# Substitution by substitution: a minibinder against AhpD

The target is the bacterial alkyl hydroperoxide reductase AhpD: MNIDSIRERLPDTAKDIRLNLGNVSRSEHLSERQLWGTLVATALAVRCPELAAAIDAEAAEHLSEADLQLAKSVATTMAMNNVYYRFVHLLGKPEYSQLPARLRMQALGGPEEGKLDRELWALAVSAVNGCGMCVQAHEAVLAAGGVSSLQIQDAVRIAATVSAAATALTSCAASPSTN

The starting design is a helical minibinder of 67 residues: NNYMIIMILIDFYLYQLIDLLEEAKDEEKKKKYEKKRKKFQKLAKEAMKSGDLQQLVKKILKIDKEQ

Backbone model:
């Protein structure tokens, strides 16, 4: 089970996404850990089990089990944060932005080693979930840490392609054959 | 809209130190986390007052390297 098996299932109405999926693992600017962690985290964020299973299986050839689980922890934590901070932003009242969130987010923290990779994964998940304030917060840390706009663009290109693939697979699944 | 971003970063990094303090079981770890928390609290106050996002993120990265 791999990304190519997903590509083969996409209908001709999603030809562009099939082609874009062919390119997601070929980044000029991302390290292997950045690339595959982004794929794993965004595949979880789009909530498409078939897509996530294919990506996880292929990612296991490129990531340690610890990094695989860490990317998933980041995606899970950001699923929570993206809801909360969109609420704060959309409401726009100062009293809510001044209140402590009182949410545990320890997957975002941890050792200095690998911090920027976790920030990149978190940014990509935040793009999937549409939390602009979280995207901006993670980008600020990434830029200050020396991660280039080209690296960030590649991660978001992955997020966009994974999201579209999930939509395309859902449209295929909407017409199951019953005997 | 630096202030909302600054608030988010404070939530991501300062309040997690409070959780670490509550979980620490030895006095050396408690002292380390408390020192880091005090640095972050001062930084958070300065960032909320100034709106200087770039200074905040540079200091977040510097504090993380002090491990």
């Amino acid at each position: 089970m791999n990304i190519d098996s997903i590509r083969e299932r996409l209908p001709d109405t999603a030809k562009d996404i099939r082609l874009n999926l062919g390119n997601v693992s070929r980044s000029e600017h991302l390290s292997e850990r950045q690339l595959w962690g982004t794929l794993v985290a965004t595949a979880l964020a789009v909530r498409c089990p078939e897509l996530a299973a294919a990506i996880d299986a292929e990612a296991a050839e490129h990531l340690s089990e610890a990094d695989l689980q860490l990317a998933k922890s980041v995606a899970t934590t950001m699923a929570m944060n993206n809801v909360y901070y969109r609420f704060v932003h959309l409401l726009g009242k100062p009293e809510y932005s001044q209140l402590p969130a009182r949410l545990r987010m320890q997957a975002l923290g941890g050792p200095e080693e690998g911090k920027l990779d976790r920030e990149l994964w978190a940014l990509a998940v935040s793009a999937v979930n549409g939390c602009g304030m979280c995207v901006q917060a993670h980008e600020a840390v990434l830029a200050a840490g020396g991660v280039s706009s080209l690296q960030i663009q590649d991660a978001v290109r992955i997020a966009a392609t994974v999201s579209a693939a999930a939509t395309a697979l859902t449209s295929c699944a909407a017409s199951p054959s019953t005997n | 809209n630096n202030y909302m971003i600054i608030m988010i970063l404070i939530d991501f990094y300062l309040y997690q130190l409070i959780d670490l303090l509550e979980e620490a079981k030895d006095e050396e770890k408690k002292k380390k986390y408390e020192k880091k928390r005090k640095k972050f609290q001062k930084l958070a106050k300065e960032a909320m007052k100034s709106g200087d996002l770039q200074q905040l993120v540079k200091k977040i990265l510097k504090i993380d390297k002090e491990q």

The site on AhpD combines a helical surface, including Tyr85, Lys115 and the stretch from Met133 to Ala144, with a loop running from Pro100 to Met105. The binder meets it with its first and third helices.

All structures and outcomes here are computed, so experiments might tell a different story. Each step modifies the parent sequence, meaning the best design so far, and is judged against it.

## 1. Aspartate 11 to tyrosine

Asp11, in the binder's first helix, rests against target Tyr85 and hydrogen bonds to it. With tyrosine in its place, the modelled interaction gets weaker. The new ring lies against target Gln98 instead, suggesting that it is too large to keep the pairing with Tyr85. The parent sequence stands.

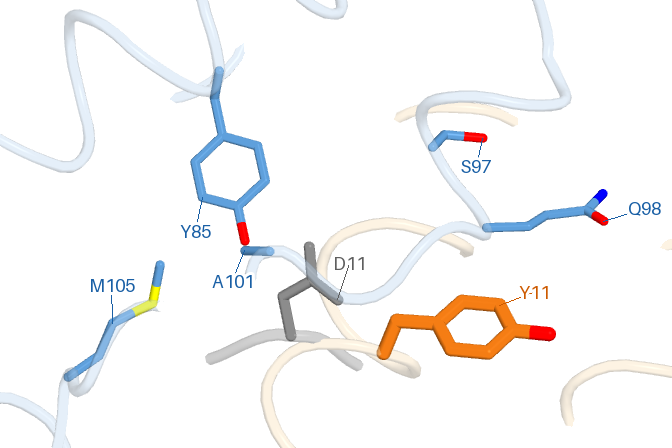
Aspartate 11 to tyrosine, with the old side chain gray, the new one orange, and target residues including Tyr85 and Gln98 blue. Throughout, dashed lines are the polar contacts of just the one model drawn; the text goes by what most predictions agree on, which may be fewer bonds.

## 2. Tyrosine 15 to histidine and leucine 53 to asparagine

Binder Tyr15, in the first helix, only grazes target Pro100, while Leu53, in the third, sits on target Ala140. The pair of substitutions is computed to be unfavorable and is dropped. His15 reaches target Arg102 and hydrogen bonds to the Leu103 backbone, but the polar Asn53 finds no lasting partner. Lost hydrophobic packing may outweigh the new bond, though the two effects cannot be separated.

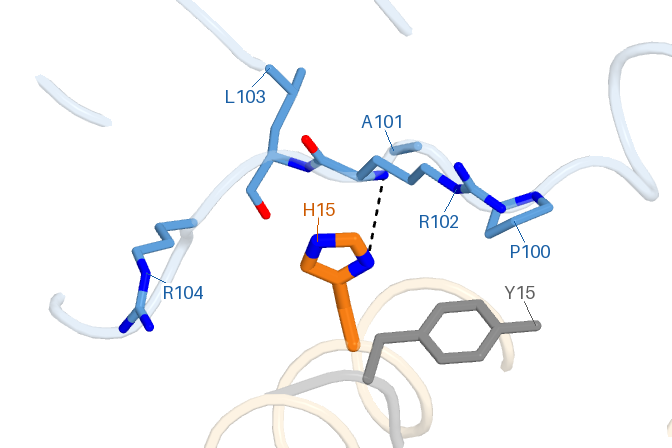
Tyrosine 15 to histidine, beside the target loop from Pro100 to Arg104.

## 3. Isoleucine 5 to methionine

Early in the first helix, binder Ile5 contacts target Gln136 and Ala137. Methionine is expected to reduce affinity sharply and is not kept. It touches the same residues, so the contacts do not explain the loss.

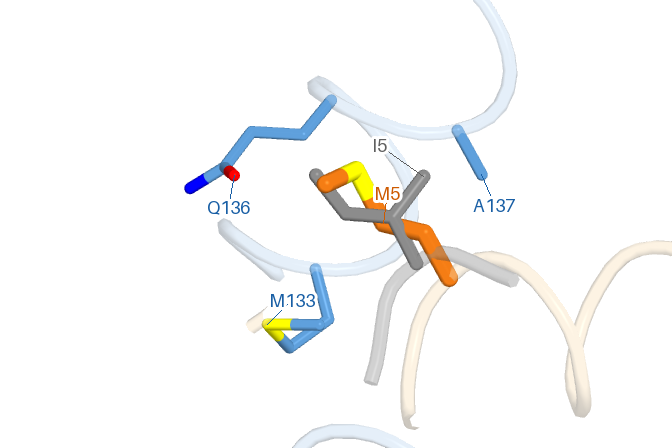
Isoleucine 5 to methionine, with target Met133, Gln136 and Ala137.

## 4. Aspartate 11 to isoleucine

This substitution replaces the binder's hydrogen bond partner for target Tyr85 with a branched hydrocarbon. The modelled interaction gets much weaker, and Asp11 stays. No reliable placement emerges, so the new contacts are unknown. Together with step 1, the result suggests that this spot suits a short polar side chain.

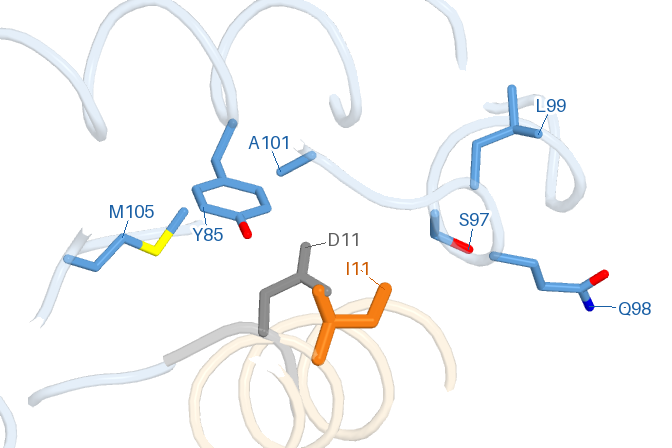
Aspartate 11 to isoleucine, near target Tyr85, Ser97 and Met105.

## 5. Isoleucine 5 to arginine and aspartate 64 to leucine

Binder Ile5 lies against target Gln136 and Ala137, and Asp64, in the binder's third helix, forms a salt bridge with target Lys115. Changing both is expected to reduce affinity, so neither change is retained. Arg5 keeps only the Gln136 contact, and Leu64 touches Lys115 without pairing with its charge. Either loss could contribute.

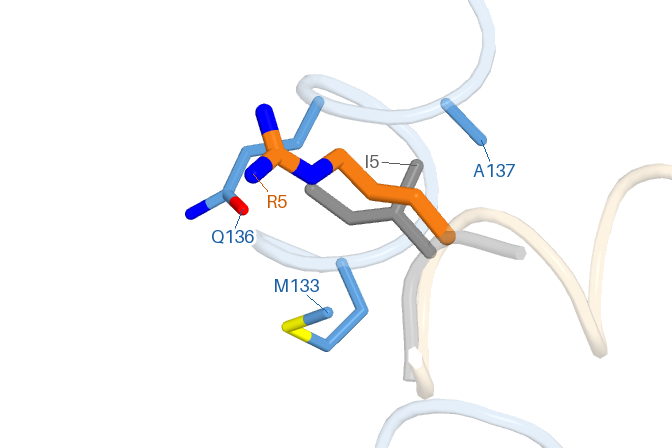
Isoleucine 5 to arginine, with target Met133, Gln136 and Ala137.

## 6. Tyrosine 15 to isoleucine and leucine 61 to methionine

Binder Tyr15 skims target Pro100, and Leu61, in the third helix, meets target Lys115 and Ala144. The combination is computed to be unfavorable and is set aside. Ile15 now touches target Met105, while Met61 trades Lys115 for target Val141. Binder Ile8, Asp11 and Phe12 each lose some packing, which may mean that the first helix sits less snugly.

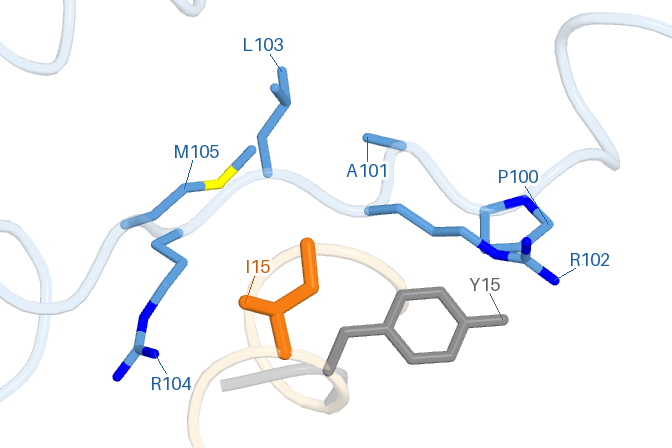
Tyrosine 15 to isoleucine, beside target Pro100 through Met105.

## 7. Methionine 7 to leucine and leucine 20 to phenylalanine

Both positions belong to the binder's first helix, where Met7 contacts target Ser97 and Leu20 hardly reaches target Gln106. The modelled interaction gets stronger, and this variant becomes the parent sequence.

Leu7 keeps the Ser97 contact, and Phe20 settles onto target Gln106 and Gly109. Binder Phe12 also gains target Met78, and binder Asp19 hydrogen bonds to the target backbone at Met105 and Gln106. A broad ring plausibly covers the surface that a glycine leaves open, but neither substitution is tested alone.

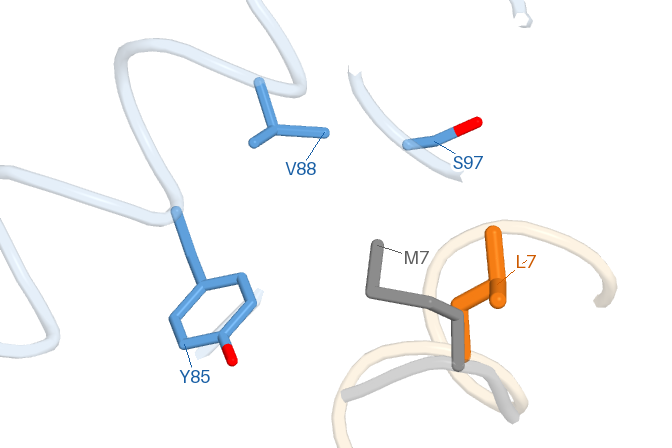
Methionine 7 to leucine, with target Tyr85, Val88 and Ser97.

## 8. Aspartate 19 to glycine

Besides those backbone hydrogen bonds, Asp19 in the binder's first helix touches target Gln106 and forms a salt bridge with target Arg104. Removing its side chain is expected to enhance affinity, and Gly19 joins the parent sequence.

Glycine makes only glancing contact, but binder Tyr15 now lies against target Leu103. One reading is that the extra room lets the target loop settle around Tyr15. Buried charges also pay a price for shedding water, so a well-connected aspartate is not necessarily an asset.

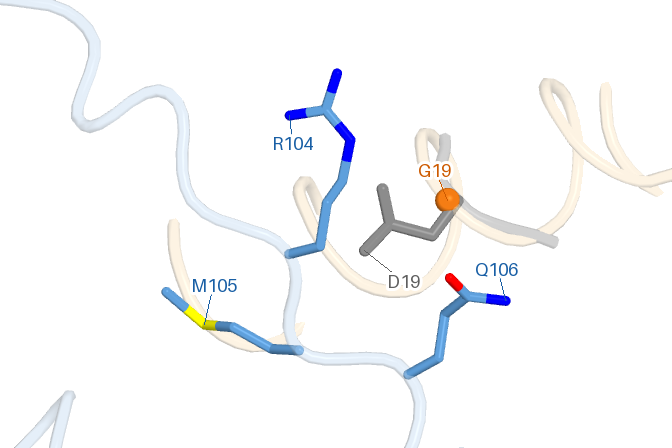
Aspartate 19 to glycine, with target Arg104, Met105 and Gln106.

## 9. Valine 57 to serine

In the third helix, binder Val57 covers target Ala140, Val141 and Ala144. Serine leaves the modelled interaction about the same and is not adopted. It loses Ala144, while binder Leu61 picks up target Val141 and binder Glu23 pairs with target Arg104. Gains and losses may roughly cancel.

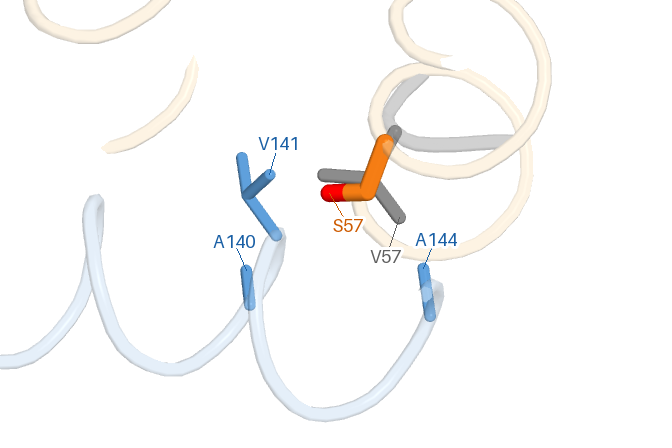
Valine 57 to serine, facing target Ala140, Val141 and Ala144.

## 10. Leucine 43 to alanine

Leu43, in the binder's second helix, has no persistent contact with AhpD. Alanine is computed to be neutral, and the parent sequence stays. It makes no lasting contact either, which probably explains the tolerance.

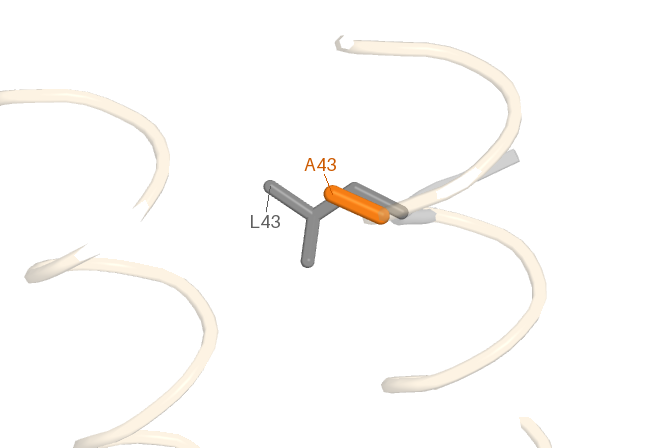
Leucine 43 to alanine, with no target residue near enough to show.

## 11. Lysine 35 to arginine and aspartate 64 to serine

Binder Lys35, in the second helix, has no regular target partner, whereas binder Asp64 pairs with target Lys115. Predicted affinity hardly moves, and neither substitution is carried forward. Arg35 remains unengaged, and Ser64 touches Lys115 without a salt bridge. That charge pair therefore seems dispensable.

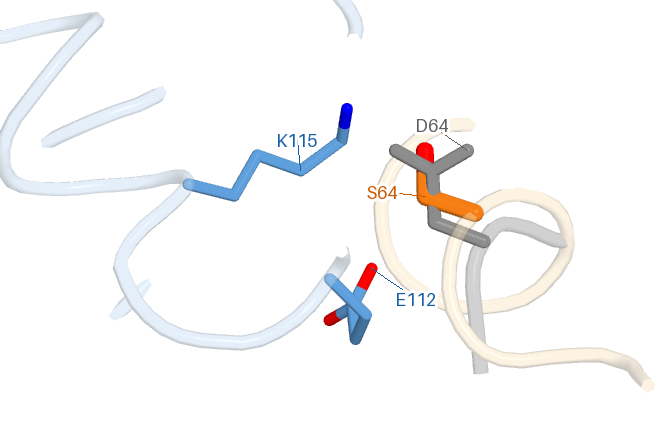
Aspartate 64 to serine, with target Glu112 and Lys115.

## 12. Phenylalanine 12 to isoleucine and tyrosine 15 to lysine

Phe12, in the binder's first helix, nestles among target Met78, Asn81, Tyr85, Met105, Leu108 and His138. Binder Tyr15 by now lies along target Ala101, Arg102, Leu103 and Met105, hydrogen bonding to the backbone of Ala101 and Arg102. Replacing both rings is computed to be strongly unfavorable, so both stay.

Ile12 retains only Tyr85 and Met105, and Lys15 only Met105. An underfilled pocket and a looser hold on the loop are both plausible causes.

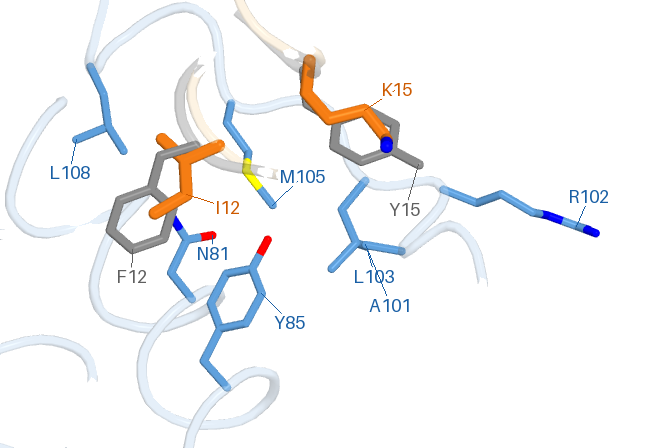
Phenylalanine 12 to isoleucine and tyrosine 15 to lysine, amid target Asn81, Tyr85, Arg102, Met105 and Leu108.

## 13. Tyrosine 15 to glutamate and aspartate 64 to serine

Binder Tyr15 holds the target loop, and binder Asp64 pairs with target Lys115. With both replaced, the modelled interaction gets far weaker, and the variant is discarded. Glu15 keeps target Arg102 and Met105 but loses Ala101 and Leu103, while Ser64 has no stable contact. Since step 11 tolerates Ser64, glutamate is the likelier cause.

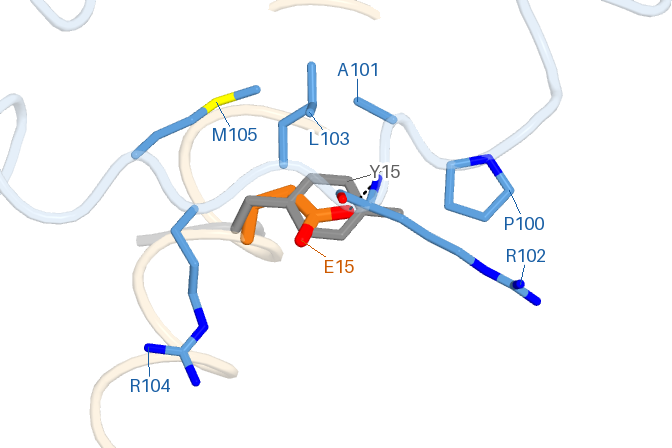
Tyrosine 15 to glutamate, beside target Pro100 through Met105.

## 14. Glutamate 23 to aspartate and lysine 65 to alanine

Glu23, in the binder's first helix, hydrogen bonds to target Gln106, and Lys65, in its third, leans on target Glu112. Shortening both is expected to leave affinity essentially unchanged, so the parent sequence remains. Both contacts survive, and Asp23 adds a salt bridge with target Arg104. Binder Asp64, however, comes close to the like charge of target Glu112, possibly offsetting that gain.

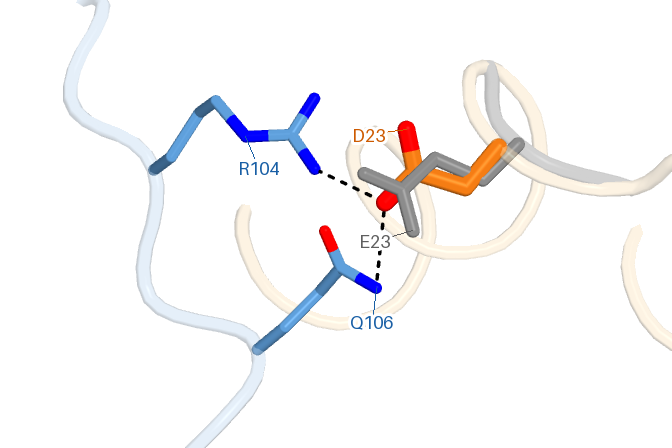
Glutamate 23 to aspartate, with target Arg104 and Gln106.

## 15. Isoleucine 5 to valine

In the current parent sequence, Ile5 touches target Met133, Gln136 and Ala137. Valine is computed to make little difference and is not taken up. It gives up only Met133. Unlike methionine and arginine, valine shares isoleucine's compact, branched shape, which may be what this position prefers.

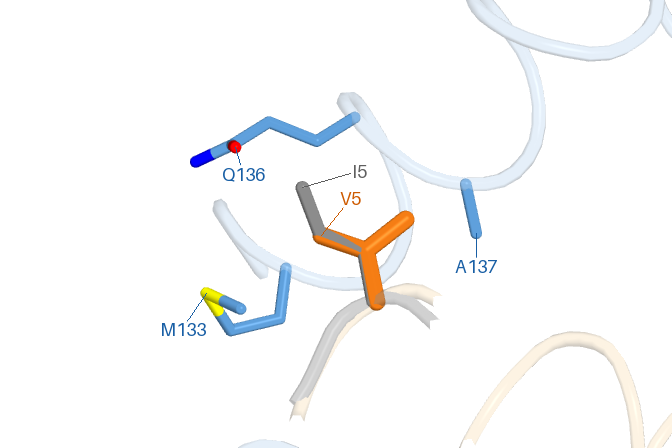
Isoleucine 5 to valine, with target Met133, Gln136 and Ala137.

## 16. Tyrosine 15 to aspartate

Here binder Tyr15, with its loop packing and backbone hydrogen bonds to target Ala101 and Arg102, is changed alone. Aspartate is expected to reduce affinity greatly and is rejected. It forms a salt bridge with target Arg104 and hydrogen bonds to the backbone of Met105 and Gln106, but abandons Ala101 through Leu103. Binder Tyr13 also lets go of target Lys115. New polar contacts apparently cannot replace the ring's fit.

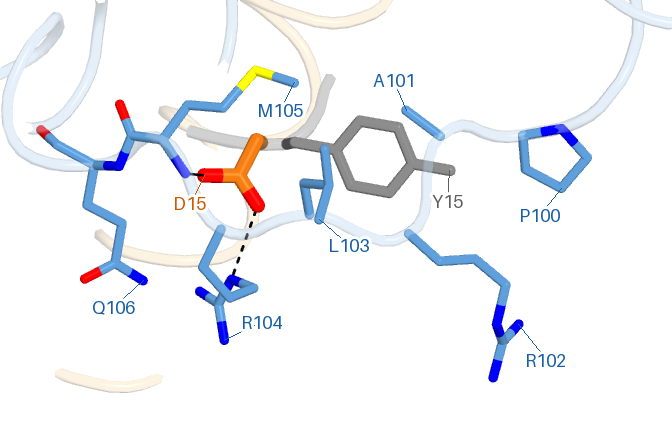
Tyrosine 15 to aspartate, beside target Pro100 through Gln106.

## The resulting design and what AhpD wants

The best design comes from step 8 and carries methionine 7 to leucine, aspartate 19 to glycine and leucine 20 to phenylalanine. Its modelled interaction is much stronger than that of the starting design, and its interface is predicted with confidence.

Its sequence is: NNYMIILILIDFYLYQLIGFLEEAKDEEKKKKYEKKRKKFQKLAKEAMKSGDLQQLVKKILKIDKEQ

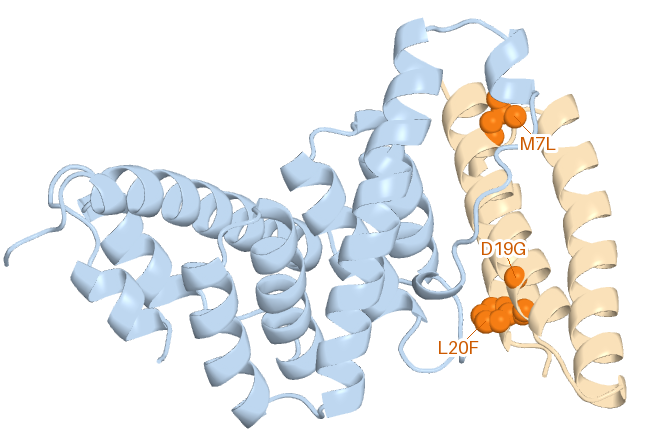
The final complex, with AhpD pale blue, the binder pale orange, and side chains that differ from the start as orange spheres.

The predictions favor an interface carried by the binder's first helix. They prefer a short polar aspartate at position 11 to meet target Tyr85, tyrosine at 15 to lie along the target loop, and a compact, branched hydrophobic residue at 5. Binder Phe12 fills the pocket between target Tyr85, Leu108 and His138, though it is never changed alone. Glycine is favored over aspartate at binder position 19, and Leu7 and Phe20 are favored as a pair.

The third helix adds packing near target Ala140 and Ala144 and appears more forgiving at binder positions 57, 64 and 65. The predictions argue against bulky or hydrophobic replacements at 11, long flexible side chains at 5, and trading the ring at 15 for a charge, even one that makes a new salt bridge.